# Antibody replacements against a Chloroflexota class I SAM-dependent methyltransferase

Target sequence: MVHALSEARRALRPGGRLIDLRPTMRNRRVELDLAGATLFLGEIDSSCTFSDHVAANASLDAALAAGDIRLEHKTAFAYVTDLDSLADLREFEAGFRRSVMPESIYEQIRLLTADETEDFLIRVRREIMIARYRRMPDTVLTESQ

Starting antibody Fv: VH: QVQLQQSRAELARPGASVKMSCKASGYTGKLFVVQWVKQRPGQALEWIGYIVSGPGFIKNNQKFKDKATLTADKSSSTAYMQLSSLTSDDSAVYYCARSESYRDYWGQGTTLTVSS VL: DIVLTQSPAILSVTPGDSVSLSCRASQSISFELHWYQQRSHESPRLLITYANELASGIPSRFSGNGSGTDFTLNINSVETEDFGMYFCQQDDSDNPTFGGGTKLEIK

In silico complex, binder last:
Amino acid sequence: MVHALSEARRALRPGGRLIDLRPTMRNRRVELDLAGATLFLGEIDSSCTFSDHVAANASLDAALAAGDIRLEHKTAFAYVTDLDSLADLREFEAGFRRSVMPESIYEQIRLLTADETEDFLIRVRREIMIARYRRMPDTVLTESQ
Amino acid sequence: QVQLQQSRAELARPGASVKMSCKASGYTGKLFVVQWVKQRPGQALEWIGYIVSGPGFIKNNQKFKDKATLTADKSSSTAYMQLSSLTSDDSAVYYCARSESYRDYWGQGTTLTVSS
Amino acid sequence: DIVLTQSPAILSVTPGDSVSLSCRASQSISFELHWYQQRSHESPRLLITYANELASGIPSRFSGNGSGTDFTLNINSVETEDFGMYFCQQDDSDNPTFGGGTKLEIK
Repeated sequence: MVHALSEARRALRPGGRLIDLRPTMRNRRVELDLAGATLFLGEIDSSCTFSDHVAANASLDAALAAGDIRLEHKTAFAYVTDLDSLADLREFEAGFRRSVMPESIYEQIRLLTADETEDFLIRVRREIMIARYRRMPDTVLTESQ
Repeated sequence: QVQLQQSRAELARPGASVKMSCKASGYTGKLFVVQWVKQRPGQALEWIGYIVSGPGFIKNNQKFKDKATLTADKSSSTAYMQLSSLTSDDSAVYYCARSESYRDYWGQGTTLTVSS
Repeated sequence: DIVLTQSPAILSVTPGDSVSLSCRASQSISFELHWYQQRSHESPRLLITYANELASGIPSRFSGNGSGTDFTLNINSVETEDFGMYFCQQDDSDNPTFGGGTKLEIK
């Protein structure tokens, strides 16, 4: 990561911008809207991806400390996916590469929706981070000492 | 318009059990979801758990697992909470509540006093 | 359990003042932080959900911000009906927890 960031800095002109847009290290929340209520059912386990995030964060921190980039803005927002059925949730899970859907989430939805014609909505909430950095000019070294 | 009406204040002795109720009105669905919350004077609110009527699905705060038993009667739109093996620590106001996405509804509270 | 620490414990103000109430979580709870008001001898009522979204029927002088561990409830131009207790609550875990509260009282 530190090497990759150094290469990106060399490719950017001084004053250029770097946008870091990615999920945070928060697992996605699965909620059920049923009969007007919102019920938290559990999290999608994405912990296998966290080492990549730690490495990326460490590289950015190093570049900030070295003065190679400056943070201009950082914020987060919630990204919400609405699913109308267990079949849709199954299809959503089928797209996972390194994440795991706990079986207990499916079990809770089956139980909560088994005997009813009430409409329900499955919500998957994800925290997304966005940060904007500026590439700083190279520092001119002096010969003193 | 949902309204939650709770049962009257209770006075009980240590070791006894009490059962309090929360009746929903103005609710048109076949299911209702009711949460229960404890408030002792000068202390933070404590979440006890919730019940979904129809299926009888219950989620509990582990602290209250053996203290509070949640039930519901779908036909009367009434949720119940039974507190067992009462001690003075159970003296509190107990609220029932229903949370919707951007709106909540709370009962007026039921005061439980446990005294010897 | 996730601990929510509210500060200050008591905030004395004059109607018309603008104030900020703090809630700090012992670990990141993302946006899963909600604010409640409880007036004396009344039930709680929801003010802010998901850290920064105004509840239905709540006046726009109330607002919330923050994410992760540090959250703020803002009351712009306090009115006499605003005096009472304010609680934050998290539901990022299987066991929702509440802060100890901030009492907003008349100076």

The site on the methyltransferase spans a stretch from R26 to F40, strand residues A76 to A78, R123, R125 and E127, helix residues Q108, L111 and L112, and loop residues D115 and E118. Antibody residues are marked heavy or light and numbered sequentially along each chain.

All structures and changes in binding here are computed predictions, not measurements. Each step is compared with the baseline, the best design so far.

## Step 1: heavy P55M

Q: Heavy P55, in CDR-H2, grazes target L111 and L112. Does P55M reduce predicted affinity?

A: Yes, sharply, and the baseline stays. No reliable bound structure emerges, so new contacts are unknown. The loop may need proline's rigidity, or lack room for methionine.

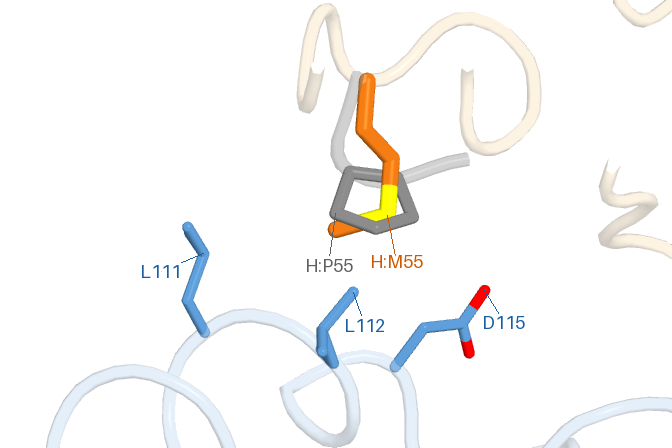
Heavy P55M near target L111, L112 and D115, with the old side chain gray, the new one orange and target residues blue. Dashes in these pictures mark polar contacts in a single prediction; the description keeps to bonds found in a majority of the models.

## Step 2: light S30R

Q: Light S30, in CDR-L1, hydrogen-bonds to target E127. After S30R, is binding predicted to be more or less avid?

A: Far less avid, so serine stays. The complex cannot be modelled with confidence. Arginine could pair with E127, but its bulk and charge probably sit badly near target R26 and R29.

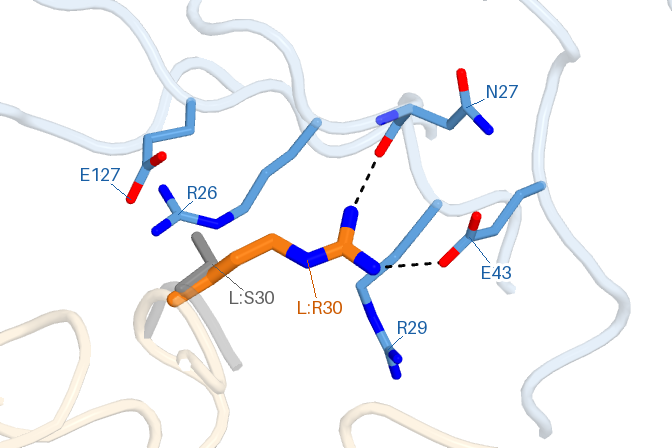
Light S30R with target R26, N27, R29, E43 and E127.

## Step 3: light S93M

Q: Light S93, in CDR-L3, brushes target R29 and F40. How would predicted binding shift with S93M?

A: It would probably not shift, and the baseline stands. Methionine only skims R29, while light S30 gains contact with target R26. The longer side chain apparently finds nothing to fill.

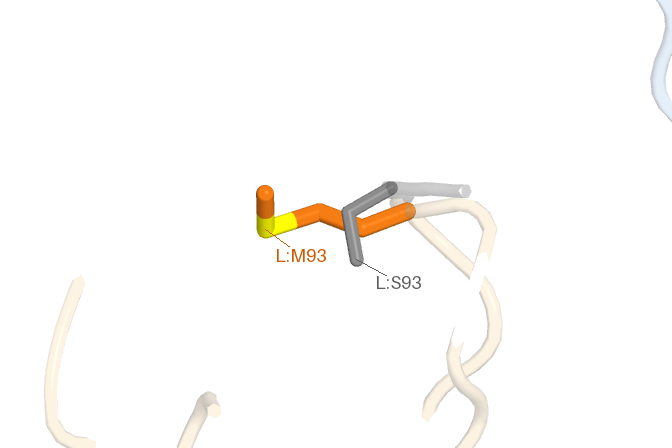
Light S93M, with no target residue close enough to draw.

## Step 4: heavy L31T

Q: Heavy L31, in CDR-H1, lies against target L34 and E118, and its backbone hydrogen-bonds to E118. Would L31T give a firmer predicted hold?

A: Yes, a firmer one, and L31T enters the baseline. Threonine keeps both E118 contacts and trades L34 for target A35. Heavy K30 loses its backbone bond to E118, and light S30 gains contact with target R26. A compact, partly polar side chain may suit this acidic edge better than leucine.

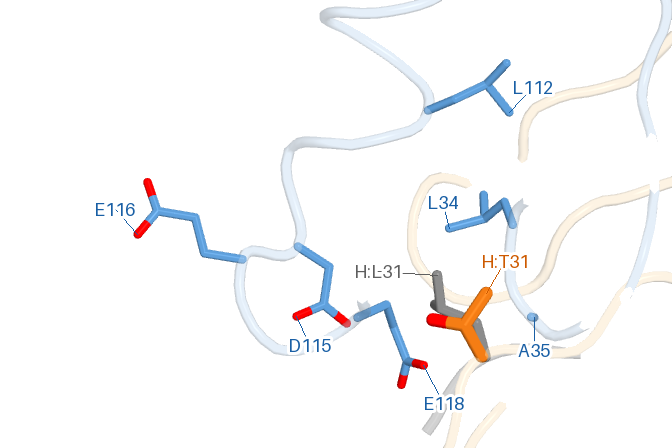
Heavy L31T with target L34, A35, L112, D115, E116 and E118.

## Step 5: light F31L

Q: Light F31, in CDR-L1, rests on target A76 and F77. Is the predicted effect of F31L enhancing, neutral or detrimental?

A: Neutral, so phenylalanine stays. Leucine covers target F77 and A78, while heavy F57 loses contact with target L111. This strand seems to accept a hydrophobic partner without a ring.

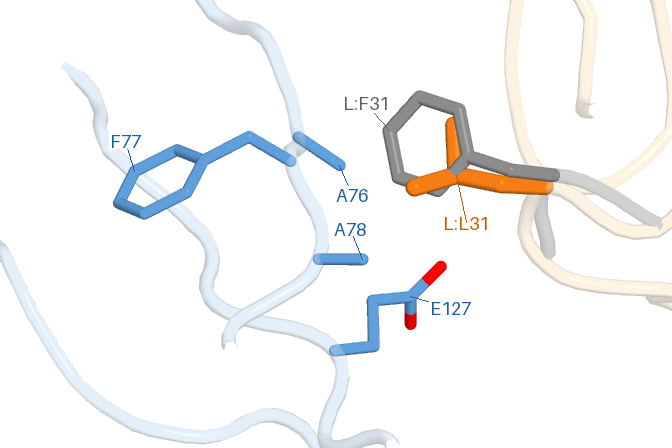
Light F31L with target A76, F77, A78 and E127.

## Step 6: heavy T31G

Q: Heavy T31 touches target A35 and E118, with a backbone bond to E118. Does T31G reduce predicted affinity?

A: Yes, greatly, and threonine remains. The model settles on no dependable binding arrangement. Glycine removes the side-chain packing and may loosen the backbone that meets E118.

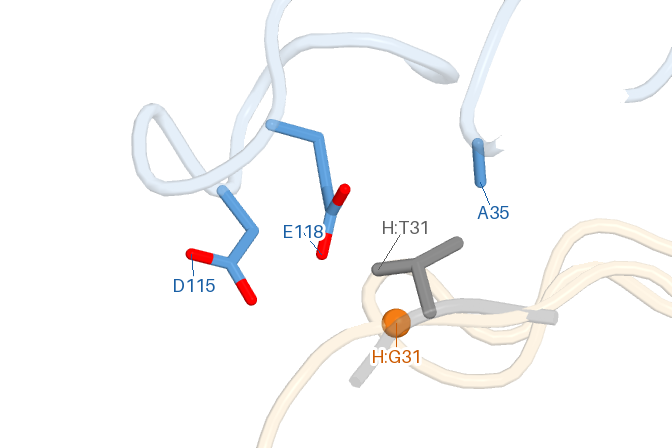
Heavy T31G with target A35, D115 and E118.

## Step 7: heavy T31H

Q: Heavy T31 still contacts target A35 and E118. After T31H, is modelled binding more or less avid?

A: Less avid, it seems, and the baseline holds. Histidine hydrogen-bonds to target D115 but gives up threonine's contacts. Heavy K30 regains its bond to E118, and heavy F57 loses target L111. With threonine ahead of leucine, glycine and histidine, the position appears to favor a small side chain that can still pack.

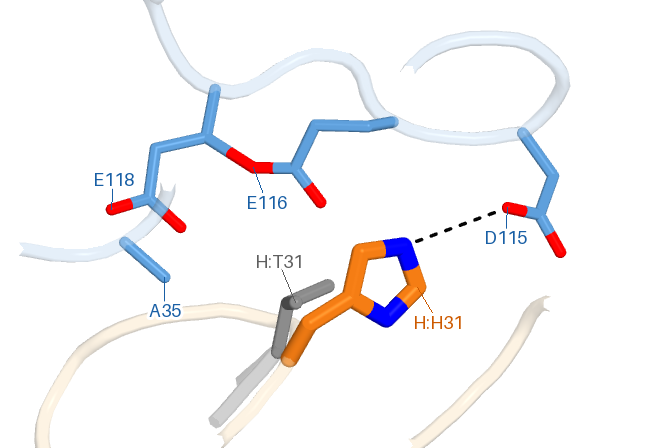
Heavy T31H with target A35, D115, E116 and E118.

## Step 8: light I29V

Q: Light I29, in CDR-L1, makes only glancing contact with target R26. How would I29V shift predicted binding?

A: Probably not at all, so isoleucine stays. Valine grazes R26 in the same way, suggesting that the extra carbon adds little.

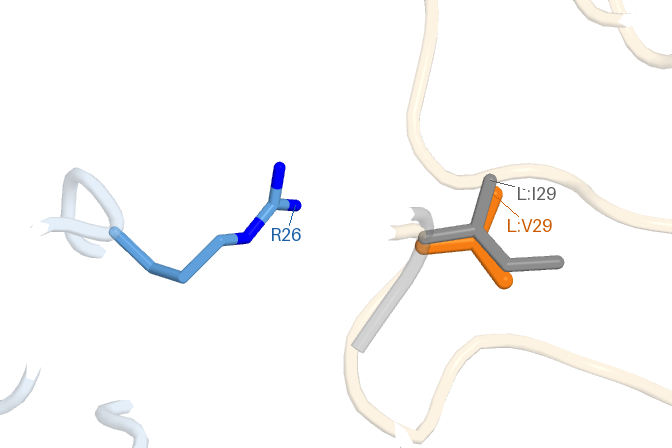
Light I29V beside target R26.

## Step 9: heavy E100P

Q: Heavy E100, in CDR-H3, presses on target G36. With E100P, would the modelled antibody hold on more firmly?

A: Yes, much more firmly, and E100P joins the baseline. Proline itself only brushes target T38, but contacts appear elsewhere: heavy Y27 bonds to the backbone of target A35, heavy P55 settles against target L111, and light Y50 bonds to target E31. Heavy K59 loses a hydrogen bond to target Q108. Proline may shape the loop for a better overall fit, while removing a charge that had no salt-bridge partner on the target.

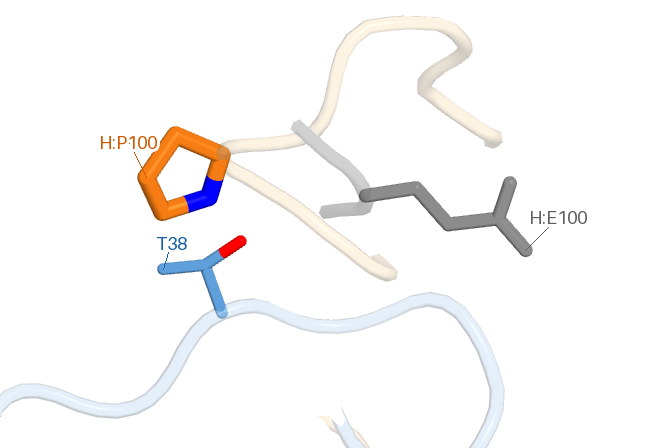
Heavy E100P near target T38, with the old antibody laid onto the new pose.

## Step 10: light D91S

Q: Light D91, in CDR-L3, hydrogen-bonds through its backbone to target R29. Is D91S predicted to be enhancing, neutral or detrimental?

A: Enhancing, and it is carried forward. Serine keeps the backbone bond, while light S28 loses its bond to target R26 and light E32 its salt bridge to target R125. These contacts do not explain the gain. One possibility is less crowding of negative charge around light E32 and D92.

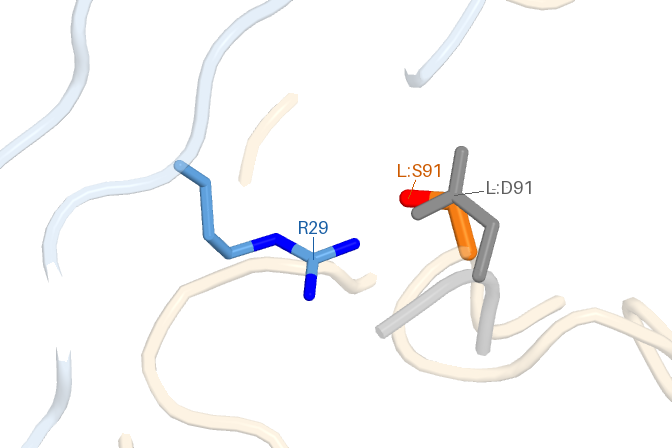
Light D91S beside target R29.

## Step 11: heavy R98N

Q: Heavy R98, in CDR-H3, bonds to the backbone of target A35 and G36 and lies against G36 and A37. Does R98N reduce predicted affinity?

A: No, it leaves it about as is, and arginine stays. Asparagine keeps the A35 bond and A37 packing but loses G36. A hydrogen-bond donor seems sufficient here, even without a charge.

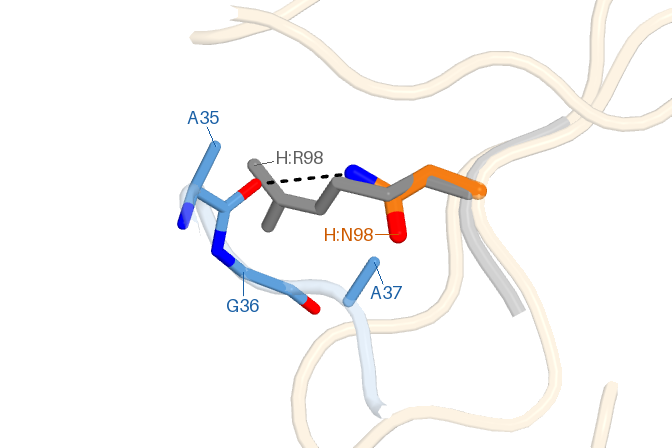
Heavy R98N with target A35, G36 and A37.

## Step 12: heavy Y50I

Q: Heavy Y50, in CDR-H2, leans on target L39. After Y50I, is predicted binding more or less avid?

A: Apparently neither, so tyrosine stays. Isoleucine hardly reaches L39, but heavy V52 now packs against it, which may compensate. Heavy F57 loses contact with target L111.

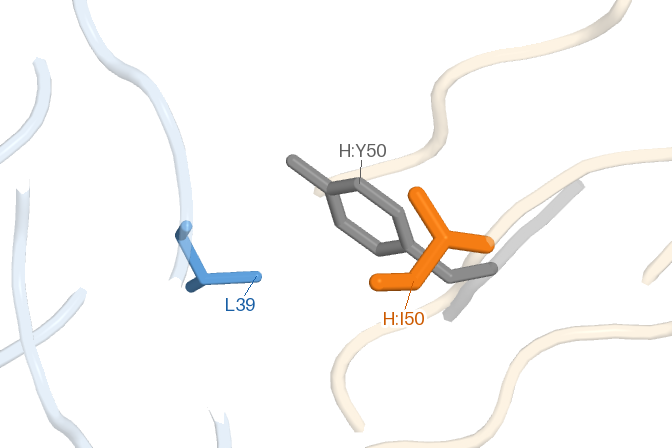
Heavy Y50I beside target L39.

## Step 13: heavy F57Y

Q: Heavy F57, in CDR-H2, covers target L111 and L112. How would F57Y shift computed binding?

A: It would likely stay level, and the baseline is unchanged. Tyrosine keeps both leucine contacts and adds a hydrogen bond to target Q108, while heavy P55 gains target L112. The ring probably does the main work, with the new bond merely replacing bonds to water.

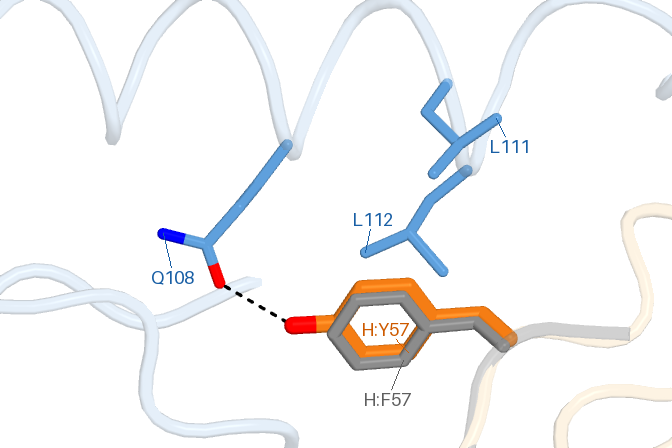
Heavy F57Y with target Q108, L111 and L112.

## Step 14: light E32R

Q: Light E32, in CDR-L1, packs and forms a salt bridge with target R29, and sits near the like-charged target E31. Would E32R give a firmer predicted hold?

A: No, a far weaker one, so glutamate stays. Arginine still touches R29, but the salt bridge is gone and its positive charge lies close to target R26 and R29. Repulsion likely outweighs the restored bond from light S28 to R26.

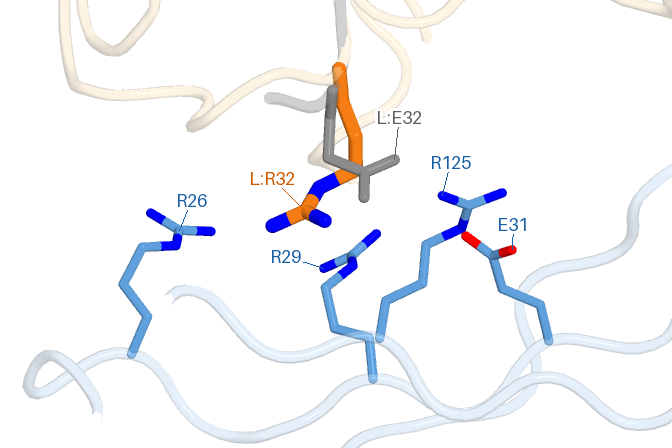
Light E32R with target R26, R29, E31 and R125.

## Step 15: light I29V

Q: Light I29 still only skims target R26. On the current baseline, is I29V predicted to be enhancing, neutral or detrimental?

A: Neutral again, and it is not kept. Valine makes the same faint contact, so the intervening replacements seem not to have changed this position's role.

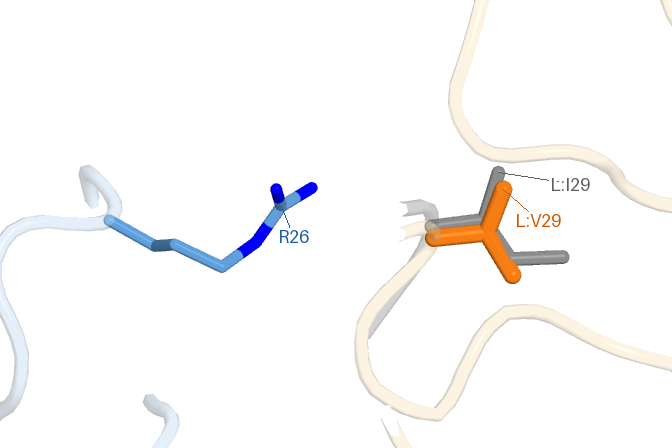
Light I29V on the current baseline, beside target R26.

## Step 16: heavy R103Y

Q: Heavy R103, in CDR-H3, has no consistent contact with the target. Does R103Y reduce predicted affinity?

A: Yes, by a large margin, and arginine stays. Tyrosine makes no lasting contact either, yet the interface rearranges. Heavy R98 loses its A35 bond and A37 packing, and heavy P55 loses target L111. Heavy P100, heavy S101 and light F31 gain contacts with target L39, T38 and E127, respectively. Arginine may support the loop's shape from behind.

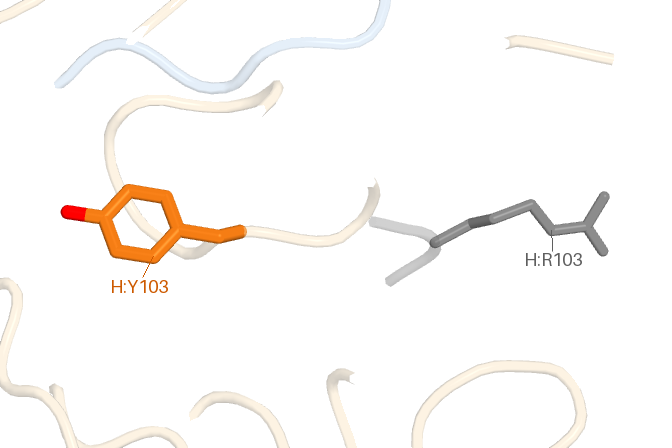
Heavy R103Y, with the old antibody laid onto the new pose and no target residue close enough to draw.

## The final design

The best design carries heavy L31T + heavy E100P + light D91S. It is predicted to bind far better than the start, with a confidently modelled interface.

Final sequence: VH: QVQLQQSRAELARPGASVKMSCKASGYTGKTFVVQWVKQRPGQALEWIGYIVSGPGFIKNNQKFKDKATLTADKSSSTAYMQLSSLTSDDSAVYYCARSPSYRDYWGQGTTLTVSS VL: DIVLTQSPAILSVTPGDSVSLSCRASQSISFELHWYQQRSHESPRLLITYANELASGIPSRFSGNGSGTDFTLNINSVETEDFGMYFCQQSDSDNPTFGGGTKLEIK

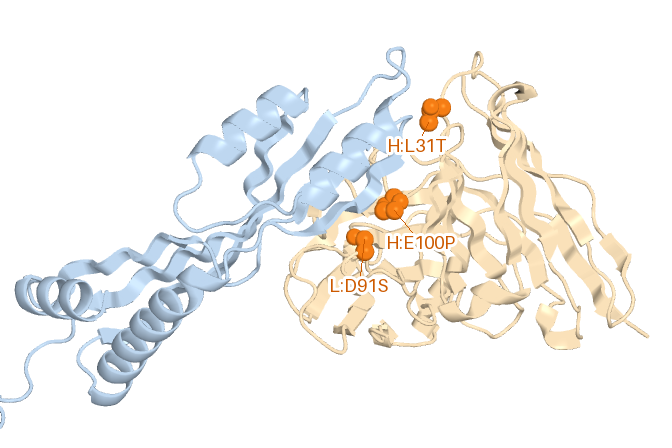
The final complex, with the target pale blue, the antibody pale orange and side chains that differ from the start as orange spheres.

## What this target wants

Around target R26 and R29, the predictions favor acids at light 32 and 92, with serines at light 30 and 91. Light E53 pairs with target R125.

Hydrophobic side chains carry the other patches: heavy V52, P55 and an aromatic at 57 on target L111 and L112, heavy Y50 on L39, and light phenylalanine or leucine at 31 on the A76 to A78 strand.

The exposed backbone of target A35 and G36 takes hydrogen bonds from heavy Y27, R98 and S101, and the predictions favor proline nearby at heavy 100. At the acidic edge they favor threonine at heavy 31 against target E118, while heavy K74 pairs with target D115.

They argue against arginine at light 30 or 32, glycine or histidine at heavy 31, methionine at heavy 55, and tyrosine at heavy 103, even though that last position has no steady contact with the target.